# Fitting a nanobody to a proline-rich loop of an archaeal DUF134 protein

A proline-rich loop is a difficult surface to bind: proline stiffens the chain, has no backbone NH to donate, and offers only a small nonpolar ring. The site on this archaeal DUF134 domain-containing protein is largely such a loop, with a short strand beside it.

Target sequence: MPRFGQRWCHRRRRGRIGRRPKPVMIGATPPIQGFNPFPPPPAPQEPVILEAAEVEALRLVDLEKCSFEEAGQKMNVSRNTVWRLAENARRKIITAILQGRPIFIRTAQPPPPAPPQTR

Starting nanobody: QVQLVESGGGLVQAGGSLRLSCTASGRTFSKYDMAWFRQAPGKERDRVSAISSSGSLTWYHDSVKGRFTISRDNAKNTVYLQMNSLKPEDTAVYYCAAYLFEPSPGGEPHYYWGQGTQVTVSS

Backbone model:
Amino acid sequence: MPRFGQRWCHRRRRGRIGRRPKPVMIGATPPIQGFNPFPPPPAPQEPVILEAAEVEALRLVDLEKCSFEEAGQKMNVSRNTVWRLAENARRKIITAILQGRPIFIRTAQPPPPAPPQTR
Amino acid sequence: QVQLVESGGGLVQAGGSLRLSCTASGRTFSKYDMAWFRQAPGKERDRVSAISSSGSLTWYHDSVKGRFTISRDNAKNTVYLQMNSLKPEDTAVYYCAAYLFEPSPGGEPHYYWGQGTQVTVSS
């Protein structure tokens, strides 16, 4: 499908027909797997885990300035799901900063293969 | 995994200086952020100073800032703590620590600890 404009959130709607739960669509993969605190914390702590969808929600909403509806269309989720993902991501990031915890960014799972279709 | 051995502790008069060394063996030293901690009797172990794996970032607890200098020599697998203008409050066992977190779903951050070296500052 063609891409339009400078802003990712102004892309045209894509015609799609989904019969089953659709996978969450992730438009960009980070070049890193996480962050380490510096200085090291006084004791090791469990990492904060950012899900790929949480990072994508923040990218679309906070960097690309999409509305929740526009981001939902791009991610193939409801606008309320985008809101929840973004809120979770913000809480996790601030928690990691204030507690000196490392962050691991989980890679998105590939979409499941579509079943064969008669034409 | 890394093994750490501290040296350079001892007894010194207030106002004096000591230089602690921590030599690493085992895995590649240059992967690790390094830190010095200290523990006085009956107290919790406190961070004193830290240096990033490349040496580009340093951190000091406010109580030692301006008196202590951390450095590392990755070719010698060694981290140093130069301690100047020592005070009786600096009396503690000093521990070298190496920090590593390699991001993974089941990974946890680890500290590798030395056995410690005693520093005693008399008034």

All structures and binding outcomes here come from computation, not experiment. Residues are numbered sequentially along each chain rather than by an antibody scheme. Each round modifies the best design so far, called the reference.

At the start, the binder's CDR2 covers target F38 and P39, while framework residues F37 and R47 meet target P42. CDR3 follows the target loop and reaches target P102 and F104.

## 1. F101L/Y111I

The predicted consequence of F101L/Y111I is weakened binding. In CDR3, F101 lies against target N36, P47 and P102 and makes a backbone hydrogen bond to N36; leucine keeps only the N36 packing. Binder Y111 covers target P40, P41, A43 and P44 and bonds to the P41 backbone; isoleucine reaches only A43 and P44. Losing either aromatic ring could explain the decline.

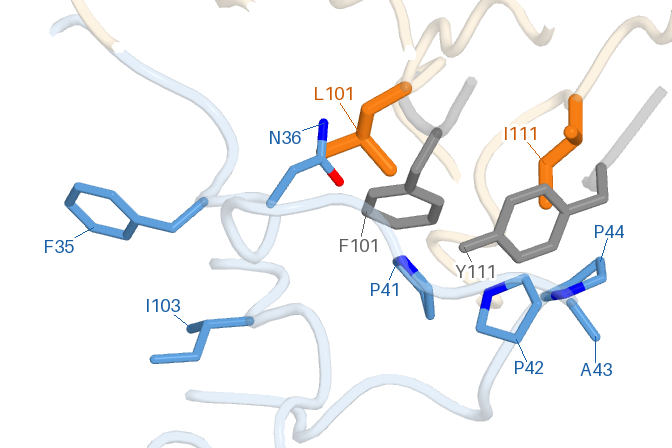
F101L/Y111I near target N36 and P41–P44, with old side chains gray, new ones orange and target residues blue. The close-ups each come from a single predicted structure, whose polar contacts are dashed; the text counts only contacts that most of the models share.

## 2. F101H/S104Q

With F101H/S104Q installed, the design is expected to be an inferior binder. H101 still touches and hydrogen-bonds to target N36 but leaves P47 and P102, suggesting that a smaller, polar ring suits these prolines poorly. Binder S104 only grazes target F104, and glutamine finds no lasting contact.

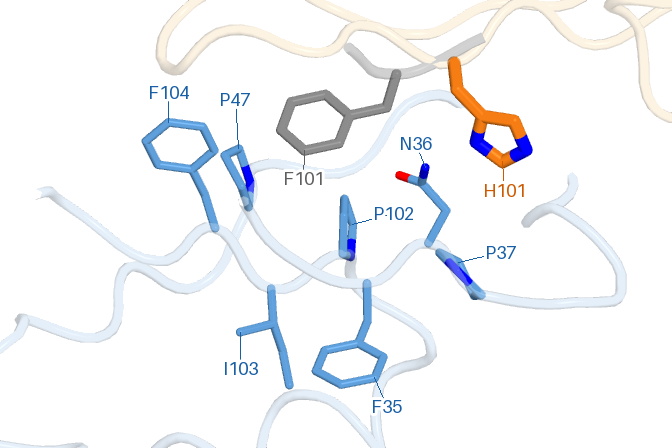
F101H with target N36, P47 and P102.

## 3. T58S/Y111K

Predicted affinity for T58S/Y111K is severely compromised. Binder T58, in CDR2, scarcely meets target F38, whereas Y111 lies along the target's prolines. The variant cannot be placed reliably, so its contacts are unknown. A flexible, charged lysine is plausibly a poor match for that nonpolar surface.

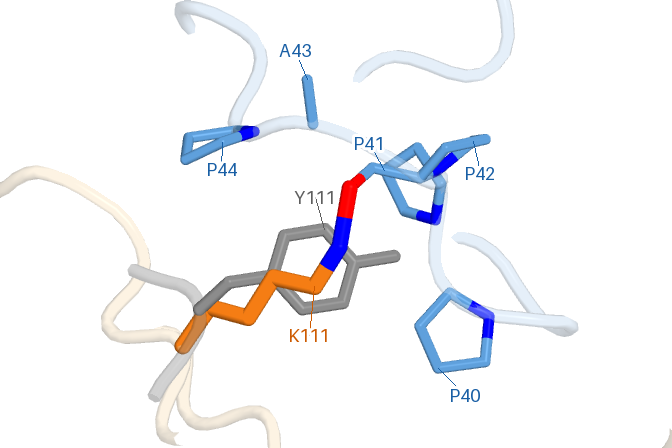
Y111K with target P40–P44.

## 4. P105I/Y111P

P105I/Y111P against the reference gives the reference a large advantage in modelled binding. Binder P105 normally rests on target F104, so both replacements alter CDR3 contact residues. No dependable binding geometry emerges. Removing one proline and adding another may reshape CDR3, beyond the loss of the tyrosine ring.

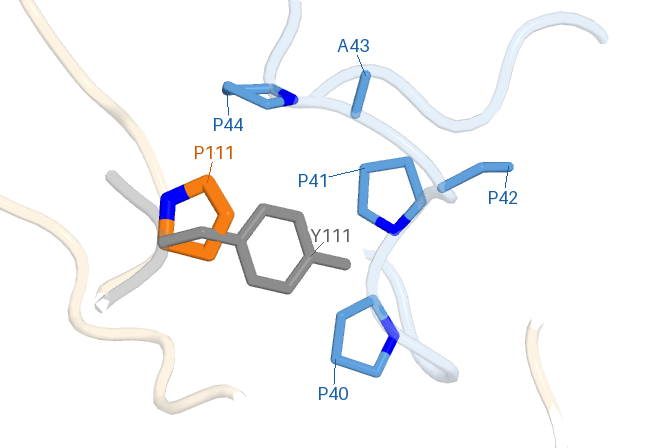
Y111P laid onto the earlier design's pose, beside target P40–P44.

## 5. F101W/P109S

F101W/P109S results in roughly preserved binding, as computed. Tryptophan keeps the phenylalanine's contacts and extends to target I103 and F104. Binder S109 trades proline's packing against target P44 for hydrogen bonds to the Q45 backbone. Meanwhile, binder Y99 leaves target N36 and P37, so gains and losses may cancel. The starting design remains the reference.

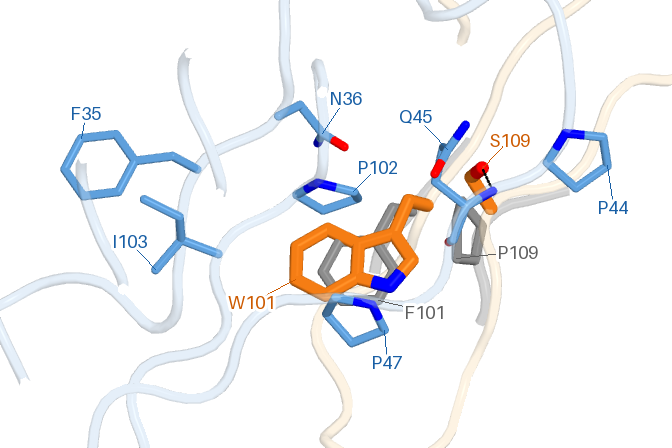
F101W/P109S with target N36, P44, Q45, P47, P102 and I103.

## 6. D33Y/Y99F

Carrying D33Y/Y99F, the nanobody is predicted to be a poorer binder. In CDR1, tyrosine turns a marginal approach into packing against target F38, but binder S52 loses that contact. In CDR3, removing the Y99 hydroxyl keeps target N36 and P40 in reach while giving up P37 and P41. Either replacement may be responsible.

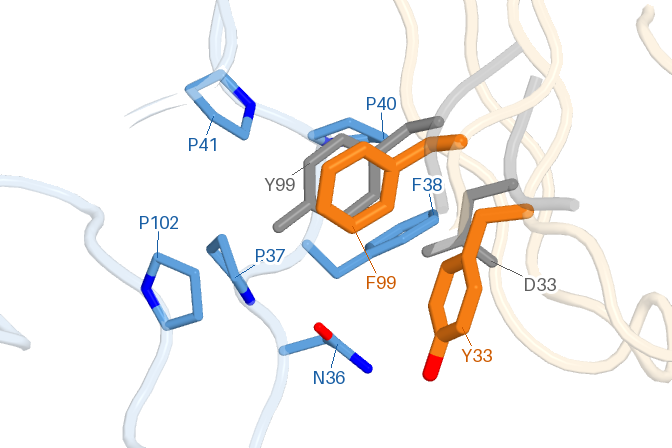
D33Y/Y99F with target N36, P37, F38, P40 and P41.

## 7. T58S/Y111V

Modelled affinity for T58S/Y111V is compromised. Binder position 58 still only brushes target F38, while V111 holds none of tyrosine's contacts, probably because it is too short. Since round 3 shares T58S, the milder decline here indicates that valine is better tolerated than lysine at 111.

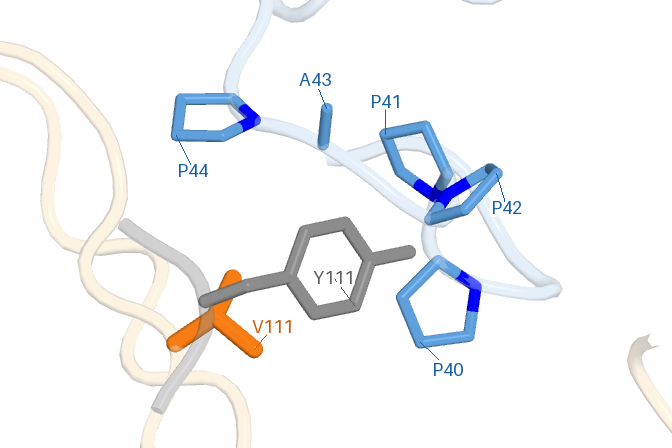
Y111V with target P40–P44.

## 8. S52R/Y111L

Between S52R/Y111L and the reference, the predicted binding advantage goes to the variant. R52 contacts target F38, as serine does. L111 gives up target P40 and P41, including the hydrogen bond, and settles along P42, A43 and P44, while binder A35 picks up target P40.

An aromatic ring at 111 is therefore dispensable. Leucine may fit the prolines better than β-branched isoleucine or valine, although its effect cannot be separated from that of R52. This variant becomes the reference.

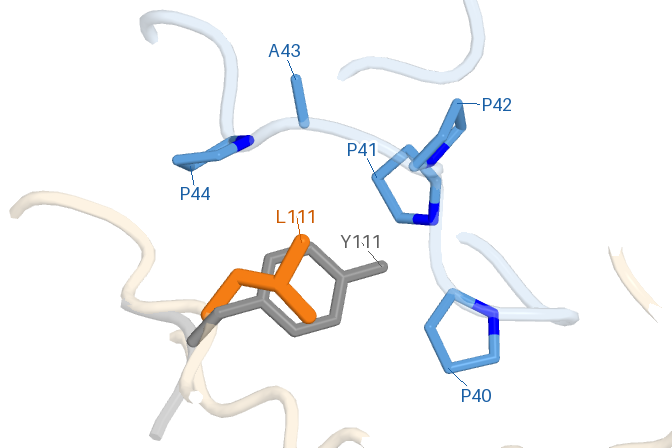
Y111L with target P40–P44.

## 9. A35V/F101Y

The computed consequence of A35V/F101Y is strengthened binding. In CDR1, valine presents more nonpolar bulk to target P40. Y101 retains the packing against target N36, P47 and P102 and the backbone bond to N36. Binder Y99 also gains a hydrogen bond to target N36. Closer packing and the new bond may both contribute, and both replacements enter the reference.

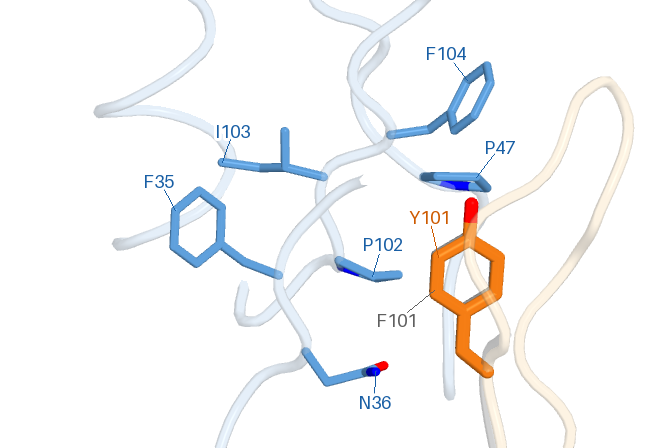
F101Y with target N36, P47 and P102–F104.

## 10. L57P/Y101S

With L57P/Y101S in place, the design is expected to be a far inferior binder. In CDR2, proline maintains leucine's contact with target F38. S101, however, leaves target P47 and P102, loses the backbone bond and hardly reaches N36, to which binder Y99 no longer bonds either. The missing ring is a likely cause, though proline could also strain CDR2.

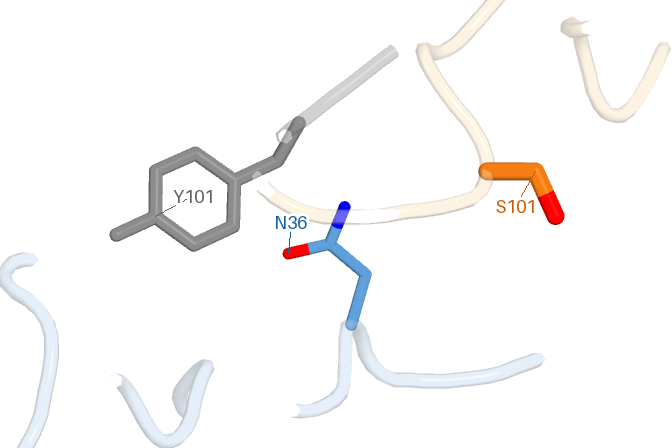
Y101S near target N36, with the old binder laid onto the new pose.

## 11. Y101R/P103L

Predicted affinity for Y101R/P103L falls sharply. R101 keeps target N36 and P102 and bonds to the Q45 backbone, but loses P47. In CDR3, L103 extends proline's contact with target Q33 and G34 to F35 and N36. These contacts do not readily explain so large a decline; lost loop rigidity, or the broken bond between binder Y99 and target N36, may matter.

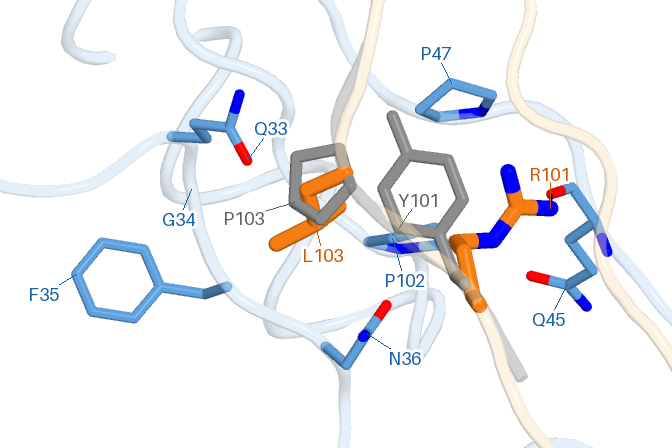
Y101R/P103L with target Q33–N36, Q45, P47 and P102.

## 12. D33I/P105F

For D33I/P105F against the reference, modelled binding strongly favors the reference. I33 gains packing against target F38 and P40, which aspartate only skims. F105 loses proline's hold on target F104, and binder Y99 loses its bond to target N36. Added nonpolar contact in CDR1 apparently does not offset a disturbed CDR3, and may carry its own cost.

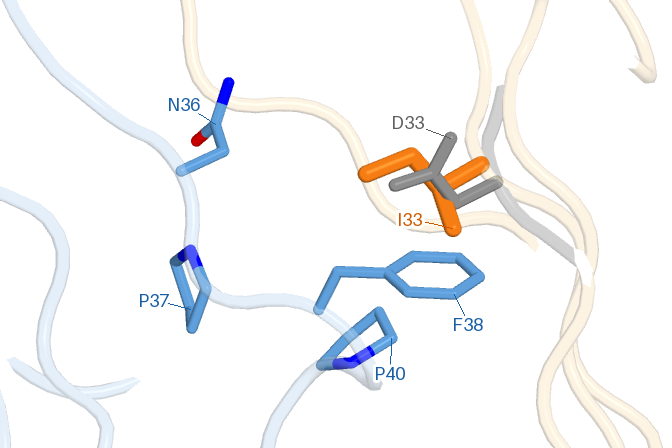
D33I with target N36, P37, F38 and P40.

## 13. D33Y/P103T

D33Y/P103T leads to greatly weakened predicted binding. Y33 reaches target F38 and P40, but binder R52 loses its contact with F38. This echoes round 6 and suggests that tyrosine competes with position 52 for the same ring. T103 comes away from target Q33 and G34, and the bond from binder Y99 to target N36 again disappears.

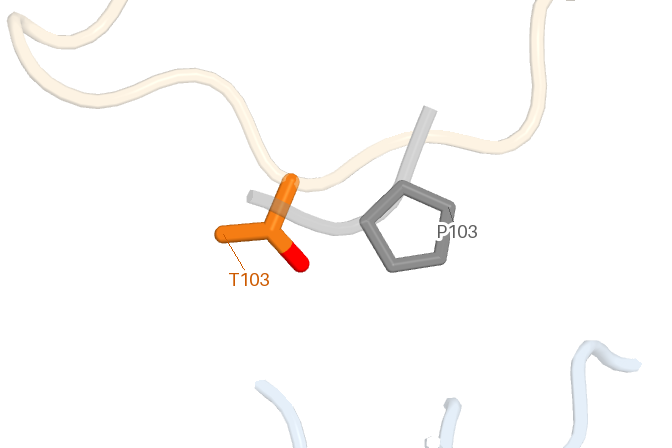
P103T with the old binder laid onto the new pose and no target residue close enough to draw.

## 14. R52Q/P103E

With R52Q/P103E installed, the nanobody is computed to be a much poorer binder. Q52 stays against target F38, whereas E103 detaches from target Q33 and G34. Binder Y99 and Y101 both lose their hydrogen bonds to target N36. Leucine, threonine and glutamate at 103 all accompany large declines, suggesting that proline shapes CDR3, although none is tested alone.

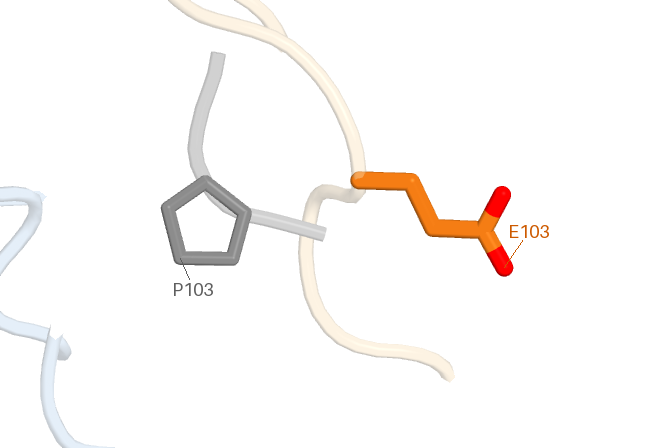
P103E with the old binder laid onto the new pose and no target residue near enough to show.

## 15. A50P/G107Y

Expected affinity for A50P/G107Y is severely compromised. Binder A50, in CDR2, sits against target F38 and P39, while G107, in CDR3, lightly touches target P47. The variant's placement is too uncertain to assign contacts. Proline may distort the backbone at 50, or tyrosine may disfavor a turn that glycine permits.

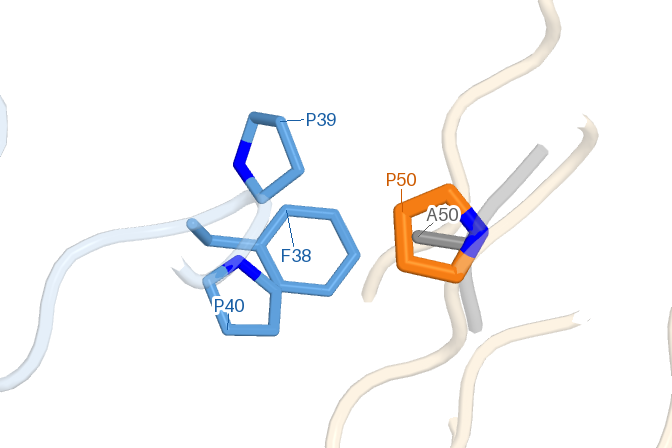
A50P with target F38, P39 and P40.

## 16. P109N/L111T

Compared with P109N/L111T, the reference holds a large advantage in predicted binding. Binder P109 lies against target P44, Q45 and P102, and L111 against target P44. Asparagine and threonine retain only glancing contacts, and binder Y101 loses target P47. These more polar residues seem unable to reproduce the nonpolar fit around target P44.

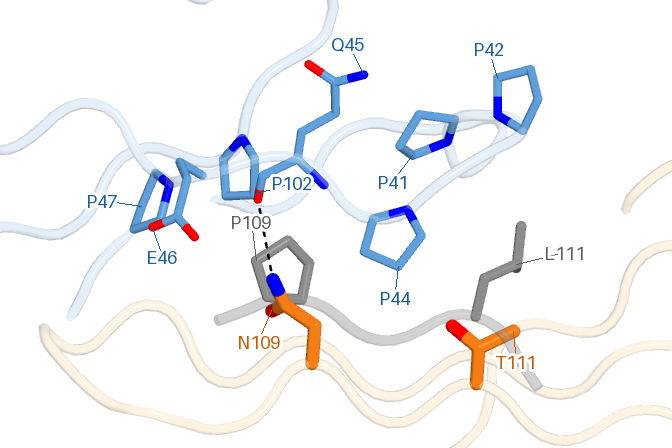
P109N/L111T with target P44, Q45, P47 and P102.

## 17. R52N/W59Y

The modelled consequence of R52N/W59Y is strengthened binding. Both CDR2 positions keep their partners: N52 meets target F38, and Y59 meets target F38 and P39. Binder R47 shifts from target P42 to P39. The smaller side chains may fit more comfortably, but such similar contacts do not clearly explain the gain. Both replacements join the reference.

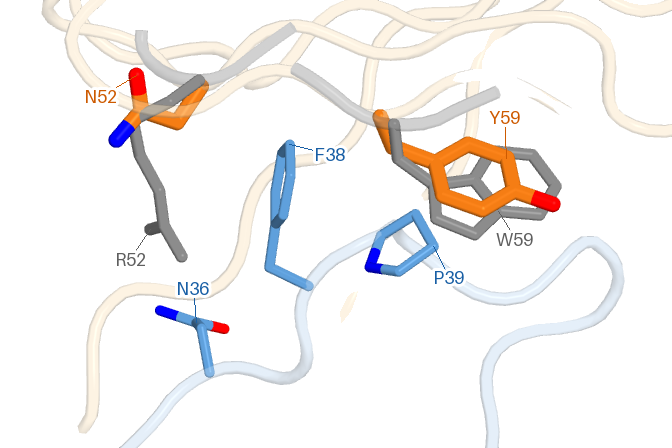
R52N/W59Y with target N36, F38 and P39.

## 18. Y101S/P109F

Bearing Y101S/P109F, the design is predicted to be a far inferior binder. S101 keeps the backbone bond to target N36 but none of tyrosine's packing. F109 keeps target P44 and exchanges Q45, P47 and P102 for P41 and A43, while binder L111 loses target P42 and P44. Phenylalanine may displace the leucine, and neither new residue covers target P47 or P102. The reference stands.

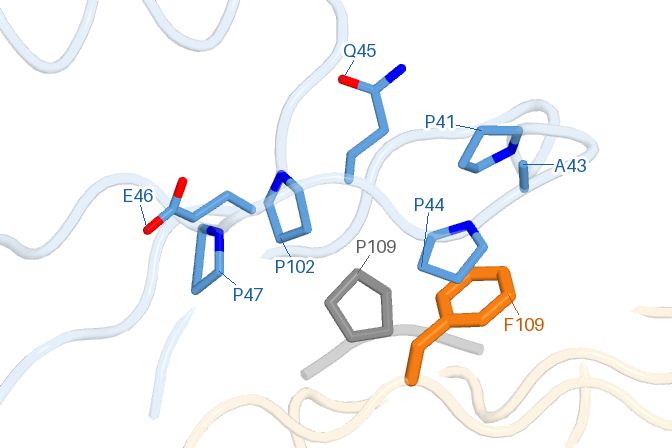
P109F with target P41, A43–P47 and P102.

## The resulting design

The best design comes from round 17. It carries A35V/S52N/W59Y/F101Y/Y111L relative to the start, is predicted to bind far better, and has a confidently modelled interface.

Final sequence: QVQLVESGGGLVQAGGSLRLSCTASGRTFSKYDMVWFRQAPGKERDRVSAINSSGSLTYYHDSVKGRFTISRDNAKNTVYLQMNSLKPEDTAVYYCAAYLYEPSPGGEPHLYWGQGTQVTVSS

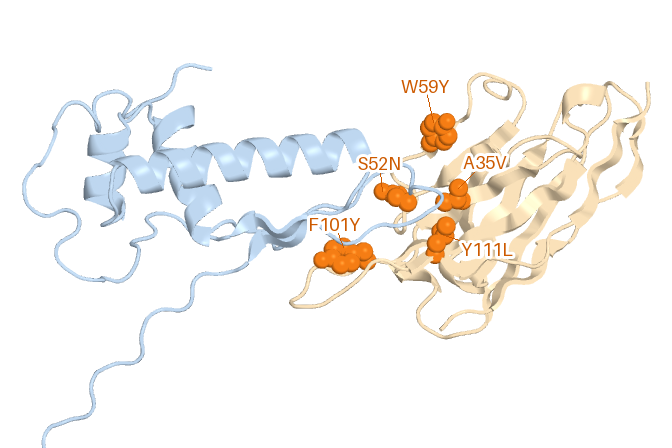
The final complex, with the target pale blue, the binder pale orange and side chains that differ from the start as orange spheres.

## What the target wants from a binder

The predictions favor rings and nonpolar side chains laid along the target's prolines, with hydrogen bonds at target N36. Because replacements come in pairs, preferences at single positions remain inferences.

In CDR3, they favor a large aromatic residue at 101 spanning target N36, P47 and P102, supported by Y99 at target N36, P37 and P40. Binder position 111 suits leucine or tyrosine near target P44. Binder prolines 103, 105 and 109 supply packing and probably loop shape, although serine at 109 is tolerated alongside W101.

Around target F38 and P39, the favored binder has a small A50, with N52, L57 and an aromatic Y59. Binder V35 covers target P40, binder R47 bonds to the backbone of that proline, and binder F37 meets target P42.

The predictions disfavor designs with leucine, histidine, serine or arginine at binder position 101, or with lysine, proline or β-branched residues at 111. They also argue against replacing binder P103 or P105, adding hydrophobic bulk at D33, putting asparagine or phenylalanine at 109, and introducing proline into CDR2.